The target is a MORN repeat variant from the bacterium Dyadobacter, and the sequence used here may be only one domain of the protein. MORN repeats are short motifs that typically fold into β-hairpins. The binder is a nanobody, a single antibody domain that reaches its target mainly through three loops, CDR1, CDR2 and CDR3. All the structures, binding effects and trial outcomes described here were computed, not measured. Residues are numbered sequentially along each chain, so the nanobody numbers follow no antibody scheme.

Target sequence: MKRYHLVFIFLLSLAENAFGQSAALFFQSADIGNARTDSSIRDVWPQKFGKYMRIKYTNGDKTKILKDSVWGFRSRKGRLYRMYKGEPYQFVVKDGYIKYYYDTFALTEPTIIPVTEARYSATLDSPIVFSKKKARRK

Starting nanobody sequence: QVQLVETGGGLVQPGGSLKLSCAASGSILDFLAMGWYRQAPGKQRELVATMRVDGVTNSEDSVKGRFTISRDNAKNTVYLQMNSLKPEDTAVYYCNALRVEYTLPEYWGQGTQVTVSS

The site combined a greasy patch with a charged rim. On the target, Ile32 from a helix, Leu80, Phe91, Val92 and Val93 from strands, and Leu124 from a loop offered hydrophobic surface, while Arg79, Lys94 and Asp95 supplied charge. In the starting model, the nanobody's CDR1 placed Leu32 against the target's Ile32, Val93 and Leu124, and paired Asp30 with Lys94. In CDR2, Asp54 hydrogen-bonded to the backbone of the target's Leu124. In CDR3, Val100 lay on the strand residues Leu80, Phe91 and Val92. This design was the first parent, and each trial was compared with the parent of the moment.

The first trial was Arg52Asn, in CDR2. It ranked better than the starting design and became the parent. Arg52 had hydrogen-bonded to the target's Ser29 and lain against its Leu124; Asn52 kept only the Leu124 contact. The pose shifted, and the neighboring Val53 and Asp54 both gained contact with Leu124. Perhaps the smaller, uncharged side chain let those neighbors settle closer, which would outweigh the lost hydrogen bond.

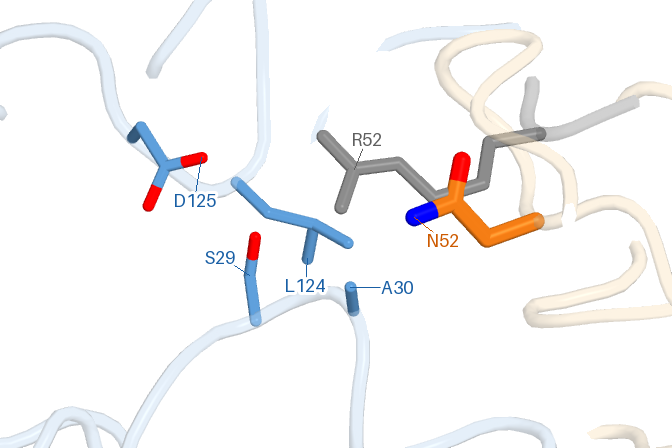
Close-up of Arg52Asn, with the old side chain in gray, the new one in orange, and the target's Ser29, Ala30, Leu124 and Asp125 in blue. The close-ups each come from a single predicted structure, whose polar contacts are dashed; a bond that most other predictions lack is treated as absent in the text.

The second trial was Val56Ile, near the end of CDR2. Its predicted binding was about level with the parent's, and the parent was kept. Val56 had only grazed the target's Ala30, and Ile56 held no steady contact at all, although the pose moved somewhat. With so little contact at stake, one extra carbon probably had little to act on.

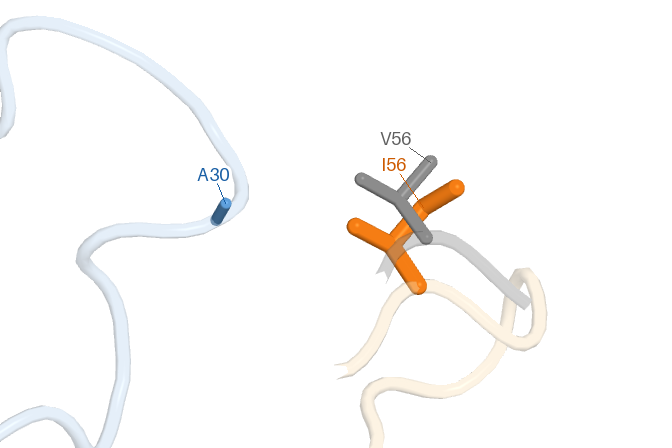
Close-up of Val56Ile, with the target's Ala30.

Next, two substitutions were made together: Asp54Glu in CDR2 and Leu104Phe in CDR3. The pair was computed to be strongly unfavorable, and the parent stayed in place. In the parent, Asp54 touched the target's Thr123 and Leu124 and hydrogen-bonded to the backbone of Leu124, while Leu104 sat on Leu80. The model could not place the variant reliably, so there were no new contacts to compare. Glutamate keeps the charge but is longer, and phenylalanine is bulkier than leucine; either change might have been the damaging one, and this trial cannot separate them.

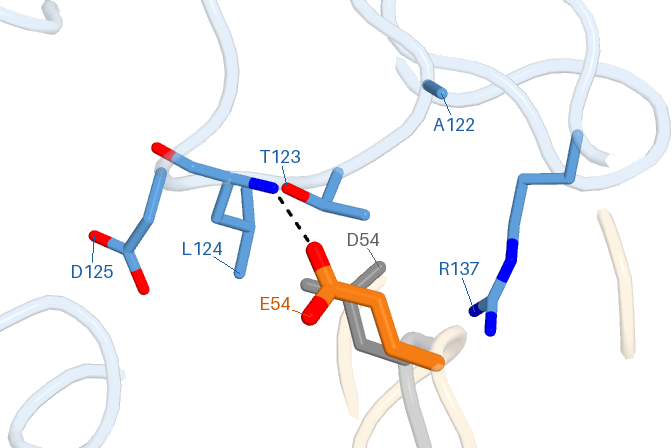
Close-up of Asp54Glu, with the target's Ala122, Thr123, Leu124, Asp125 and Arg137.

Asn58Val, at the edge of CDR2, was the following trial. It ranked about the same as the parent, which was retained. Asn58 had made slight contact with the target's Asn34; Val58 made equally light contact with Ala30, Asn34 and Arg36, and the nanobody's Tyr37 gained a contact with the target's Ala35. Trading a polar side chain for a greasy one seems to have mattered little where the touch was so light.

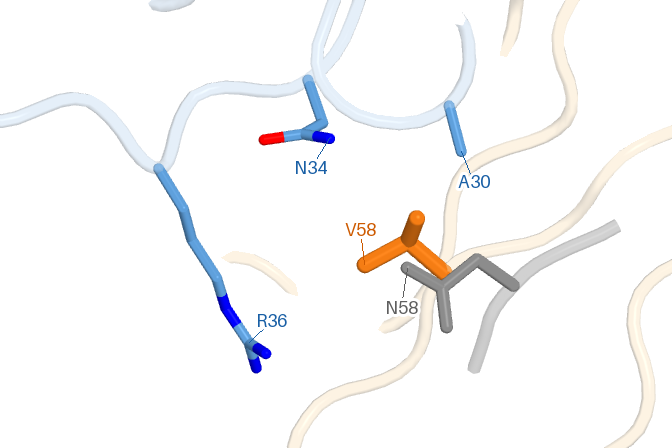
Close-up of Asn58Val, with the target's Ala30, Asn34 and Arg36.

The fifth trial returned to position 54 with a single substitution, Asp54Leu. It was predicted to diminish binding severely, and the parent was unchanged. Here nothing else had been altered, so the predicted loss belongs to this position. Leucine has neither the charge nor the hydrogen-bonding ability of aspartate, so it could not have replaced the bond to the backbone of the target's Leu124. That is the likely reason, though no dependable pose was available to confirm it.

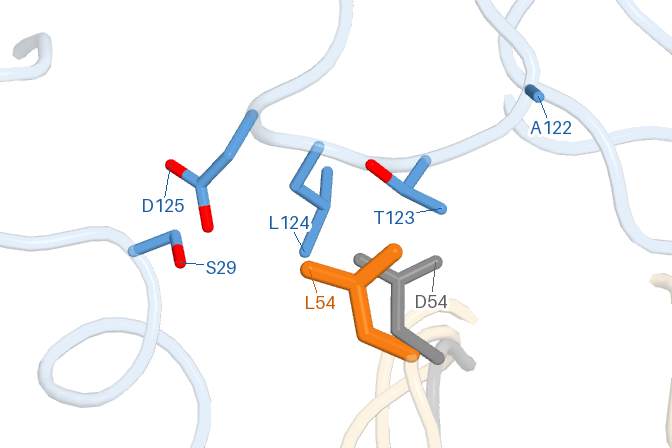
Close-up of Asp54Leu, with the variant laid onto the earlier design's pose and the target's Ser29, Ala122, Thr123, Leu124 and Asp125 shown.

Thr50Leu, at the start of CDR2, came sixth. The modelled interaction was neither clearly stronger nor clearly weaker, and the parent remained. Thr50 had hydrogen-bonded to the target's Asn34, whereas Leu50 lay against Gly33. The pose shifted, and Val100 in CDR3 lost its contact with the target's Val92. The new hydrophobic contact may have roughly paid for the lost polar one.

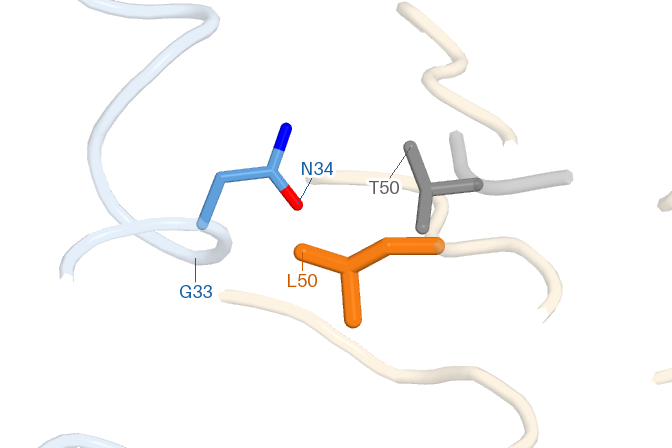
Close-up of Thr50Leu, with the target's Gly33 and Asn34.

In the seventh trial, Leu29Met altered CDR1. It ranked level with the parent, which was not replaced. Leu29 had touched the target's Asp95 and Gly96 and bonded to both through its backbone. Met29 kept the touching contacts and the backbone bond to Gly96, while the nanobody's Tyr37 gained a hydrogen bond to the backbone of the target's Gly33. Methionine and leucine are similar in size and greasiness, which fits the small effect.

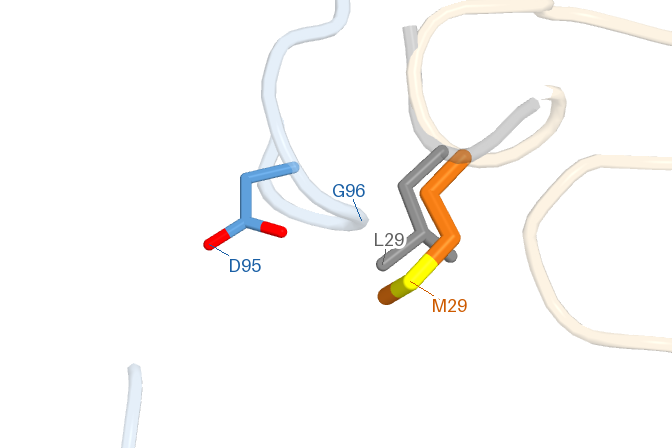
Close-up of Leu29Met, with the target's Asp95 and Gly96.

Val56Phe then placed a large aromatic residue at position 56. Predicted binding hardly moved, and the parent carried on. Like isoleucine before it, Phe56 held no steady contact with the target, so its added bulk and aromaticity apparently found no surface to use.

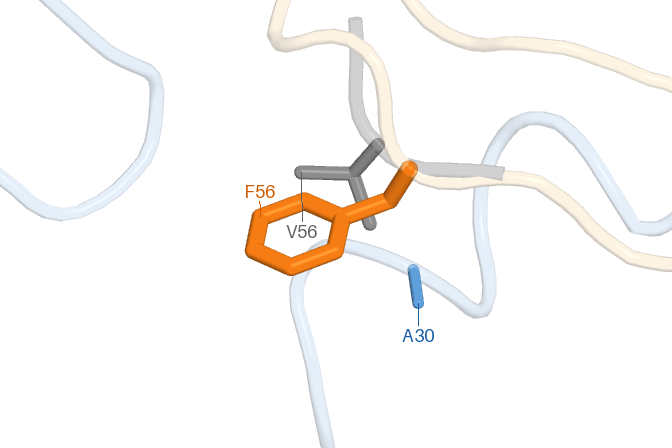
Close-up of Val56Phe, with the target's Ala30.

The ninth trial paired Met34Val, in CDR1, with Asp54Leu. The combination ranked far worse, and the parent was kept. Met34 had made no steady contact with the target, while Asp54 had its usual contacts with Thr123 and Leu124. Again the model gave no trustworthy pose. Asp54Leu alone had already caused a large predicted loss, so it could account for this one, but the share due to Met34Val is unknown.

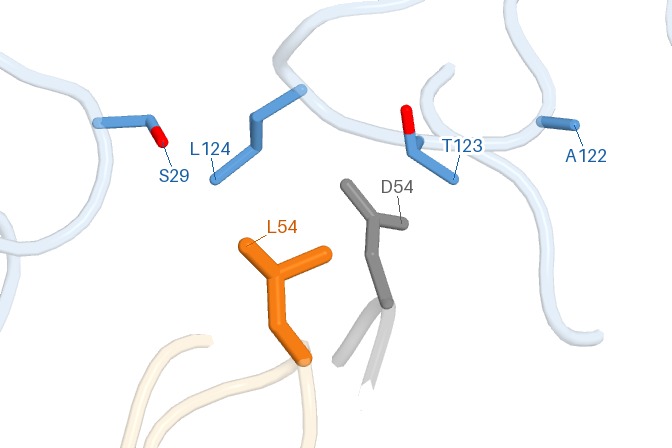
Close-up of Asp54Leu, with the target's Ser29, Ala122, Thr123 and Leu124.

Pro105Thr, in CDR3, was the tenth trial. It was predicted to boost binding and became the new parent. Neither Pro105 nor Thr105 steadily touched the target. The gains lay nearby: the pose shifted, Val100 formed a backbone-to-backbone hydrogen bond with the target's Val93, and Leu104 formed one with the target's Gly78. Proline restricts the backbone more than threonine does, so the loop may have been freer to adopt this arrangement.

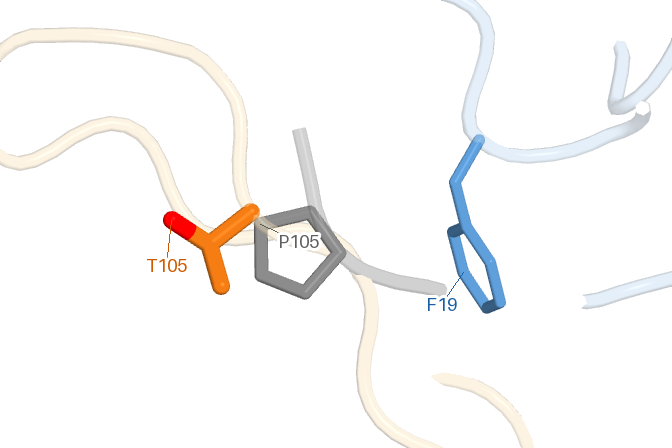
Close-up of Pro105Thr, with the target's Phe19.

Tyr102Val followed, also in CDR3. It came out about even, and the parent held. Tyr102 had touched and hydrogen-bonded to the target's Arg79, and had bonded to the backbone of Thr111. Val102 only brushed Arg79 and Gln90, and the backbone bond between the nanobody's Val100 and the target's Val93 disappeared as the pose shifted. Such losses would normally point to a poorer predicted ranking, so the contacts do not explain the result.

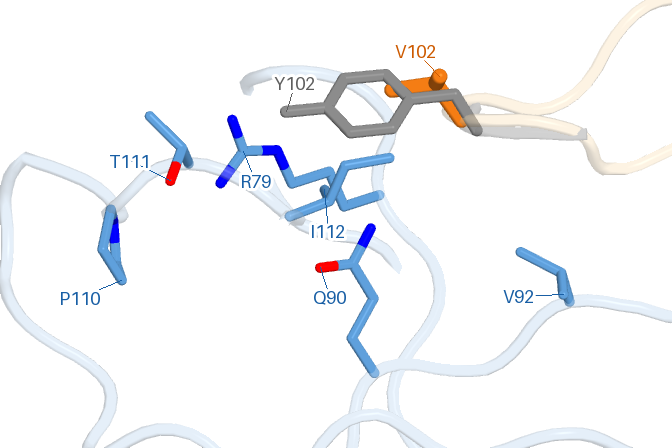
Close-up of Tyr102Val, with the target's Arg79, Gln90, Val92, Pro110, Thr111 and Ile112.

Leu29Tyr put an aromatic ring into CDR1. The trial brought no clear change in predicted binding, and the parent was retained. Tyr29 kept its predecessor's contacts with the target's Asp95 and Gly96, including the backbone bond to Gly96. Elsewhere, the nanobody's Asp54 gained a salt bridge with the target's Arg137, but its Asp30 came close to the target's Asp95, which has the same charge. Those two changes may have offset each other.

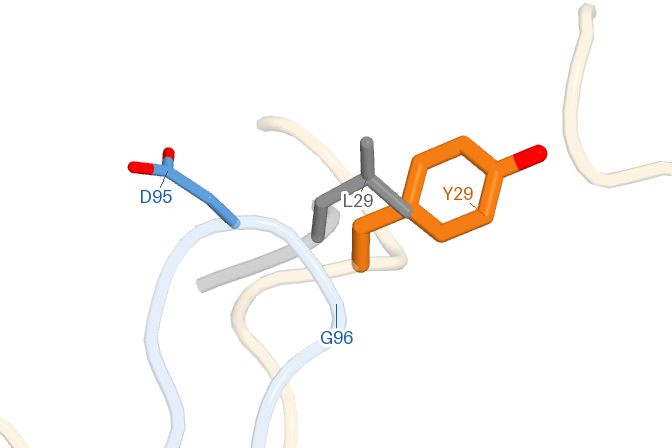
Close-up of Leu29Tyr, with the target's Asp95 and Gly96.

Phe31Met, also in CDR1, was the thirteenth trial. It ranked about the same, and the parent did not change. Both side chains made only marginal contact with the target's Val93, so losing the aromatic ring probably removed little from the interface.

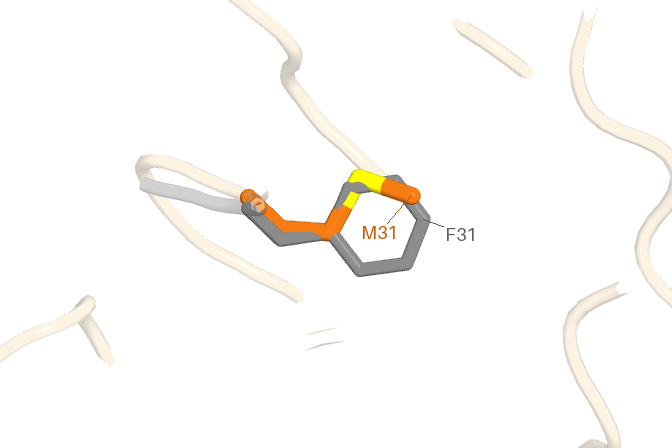
Close-up of Phe31Met, where no target residue is close enough to be drawn.

Val53Thr, in CDR2, came next. The modelled interaction got weaker, and the parent stayed. Val53 had lain against the target's Val93, Gly96 and Leu124; Thr53 made only slight contact with Val93 and Ile98. The pose shifted, and the nanobody's Asp30 again came near the like-charged Asp95. Threonine is close to valine in size but more polar, which probably suits this greasy surface less well.

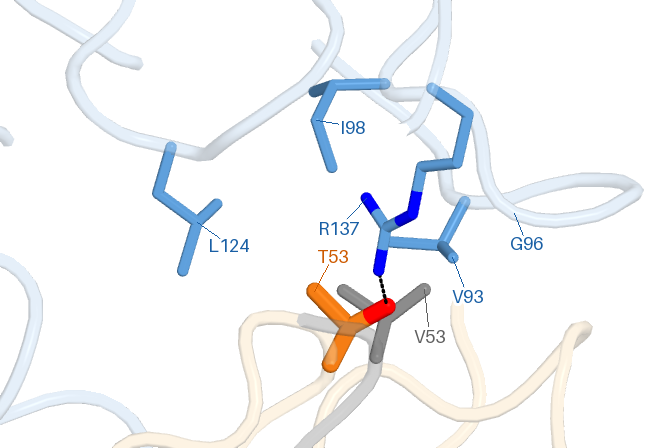
Close-up of Val53Thr, with the target's Val93, Gly96, Ile98, Leu124 and Arg137.

The fifteenth trial changed two neighbors in CDR1, Leu29Ser and Asp30Lys. Together they ranked better, and the pair was carried forward in the new parent. The nanobody's Ser29 exchanged its predecessor's contacts with the target's Asp95 and Gly96 for a hydrogen bond to Asp95. Asp30 had formed a salt bridge with the target's Lys94, which was lost, and Lys30 made only light contact with Val93 and Asp95. The pose shifted, Thr50 settled on the target's Gly33, and Asn52 gained a hydrogen bond to the backbone of the target's Ser29 and a contact with Leu124. A positive charge near Asp95 may suit the site better than a negative one, but the two substitutions were never tested apart.

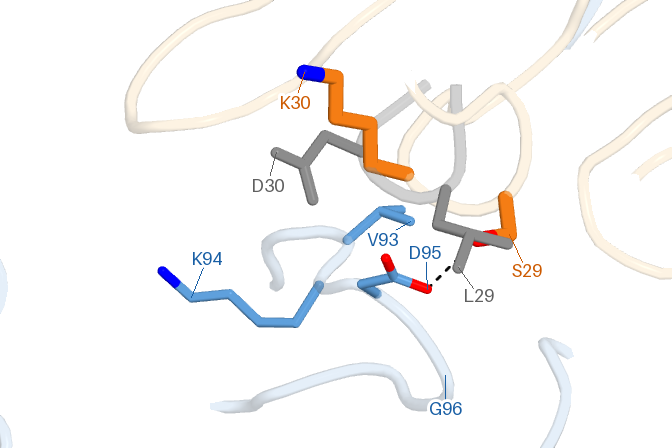
Close-up of Leu29Ser and Asp30Lys, with the target's Val93, Lys94, Asp95 and Gly96.

The sixteenth trial combined Val53Gln, in CDR2, with Leu98Ser, in CDR3. It ranked far worse, and the parent stood. Val53 had been resting on the target's Leu124 and Leu98 on its Gly33, and the variant had no reliable pose. Both substitutions replaced a greasy side chain with a polar one, a plausible cause, though their separate shares cannot be told.

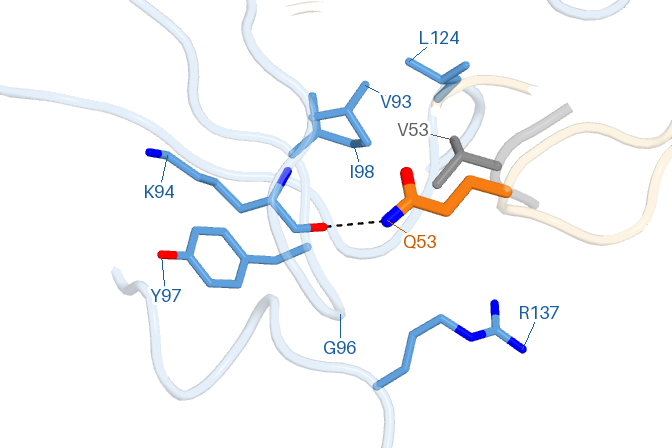
Close-up of Val53Gln, with the target's Val93, Lys94, Gly96, Tyr97, Ile98, Leu124 and Arg137.

The overall best was therefore the parent left by the fifteenth trial, carrying Leu29Ser, Asp30Lys, Arg52Asn and Pro105Thr. It ranked far better than the starting design, with a confidently modelled interface.

Final nanobody sequence: QVQLVETGGGLVQPGGSLKLSCAASGSISKFLAMGWYRQAPGKQRELVATMNVDGVTNSEDSVKGRFTISRDNAKNTVYLQMNSLKPEDTAVYYCNALRVEYTLTEYWGQGTQVTVSS

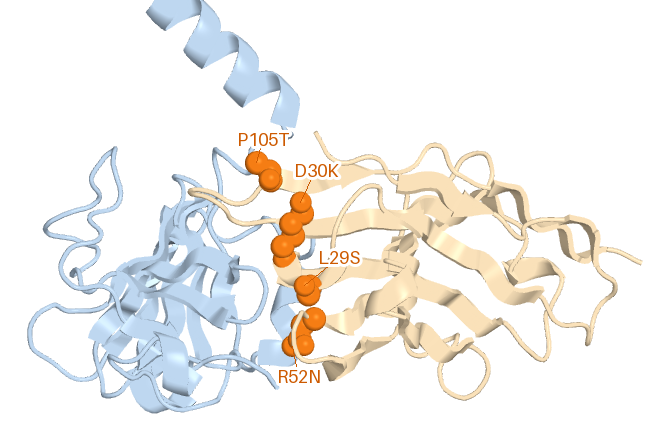
The whole final complex, with the target in pale blue, the binder in pale orange, and the side chains that differ from the start as orange spheres.

For this target, the predictions favor a greasy center with well-placed polar groups around it. In the final model, the nanobody's Leu32 covers the target's Ile32, Phe91, Val93 and Leu124, and Val100 covers Leu80, Val92 and Val93; neither was varied, so their importance is inferred from contacts alone. Position 53 favors valine, a small hydrophobic side chain: threonine ranked worse, and glutamine ranked far worse in company with Leu98Ser. Position 54 is the clearest requirement. Aspartate there bonds to the backbone of the target's Leu124 and, in the final model, also pairs with Arg137. Leucine was computed to be strongly unfavorable by itself, and glutamate did badly in company with Leu104Phe, so the predictions favor avoiding both.

Position 52 favors asparagine over arginine, and position 105 favors threonine over proline, even though residue 105 made no steady contact itself when it was changed. Serine at 29 with lysine at 30 is favored as a pair near the target's Asp95, while methionine or tyrosine at 29 made no clear difference. Positions 31, 50, 56, 58 and 102 tolerated the substitutions tried, so they appear to offer room for change, though no clear predicted gain was found there.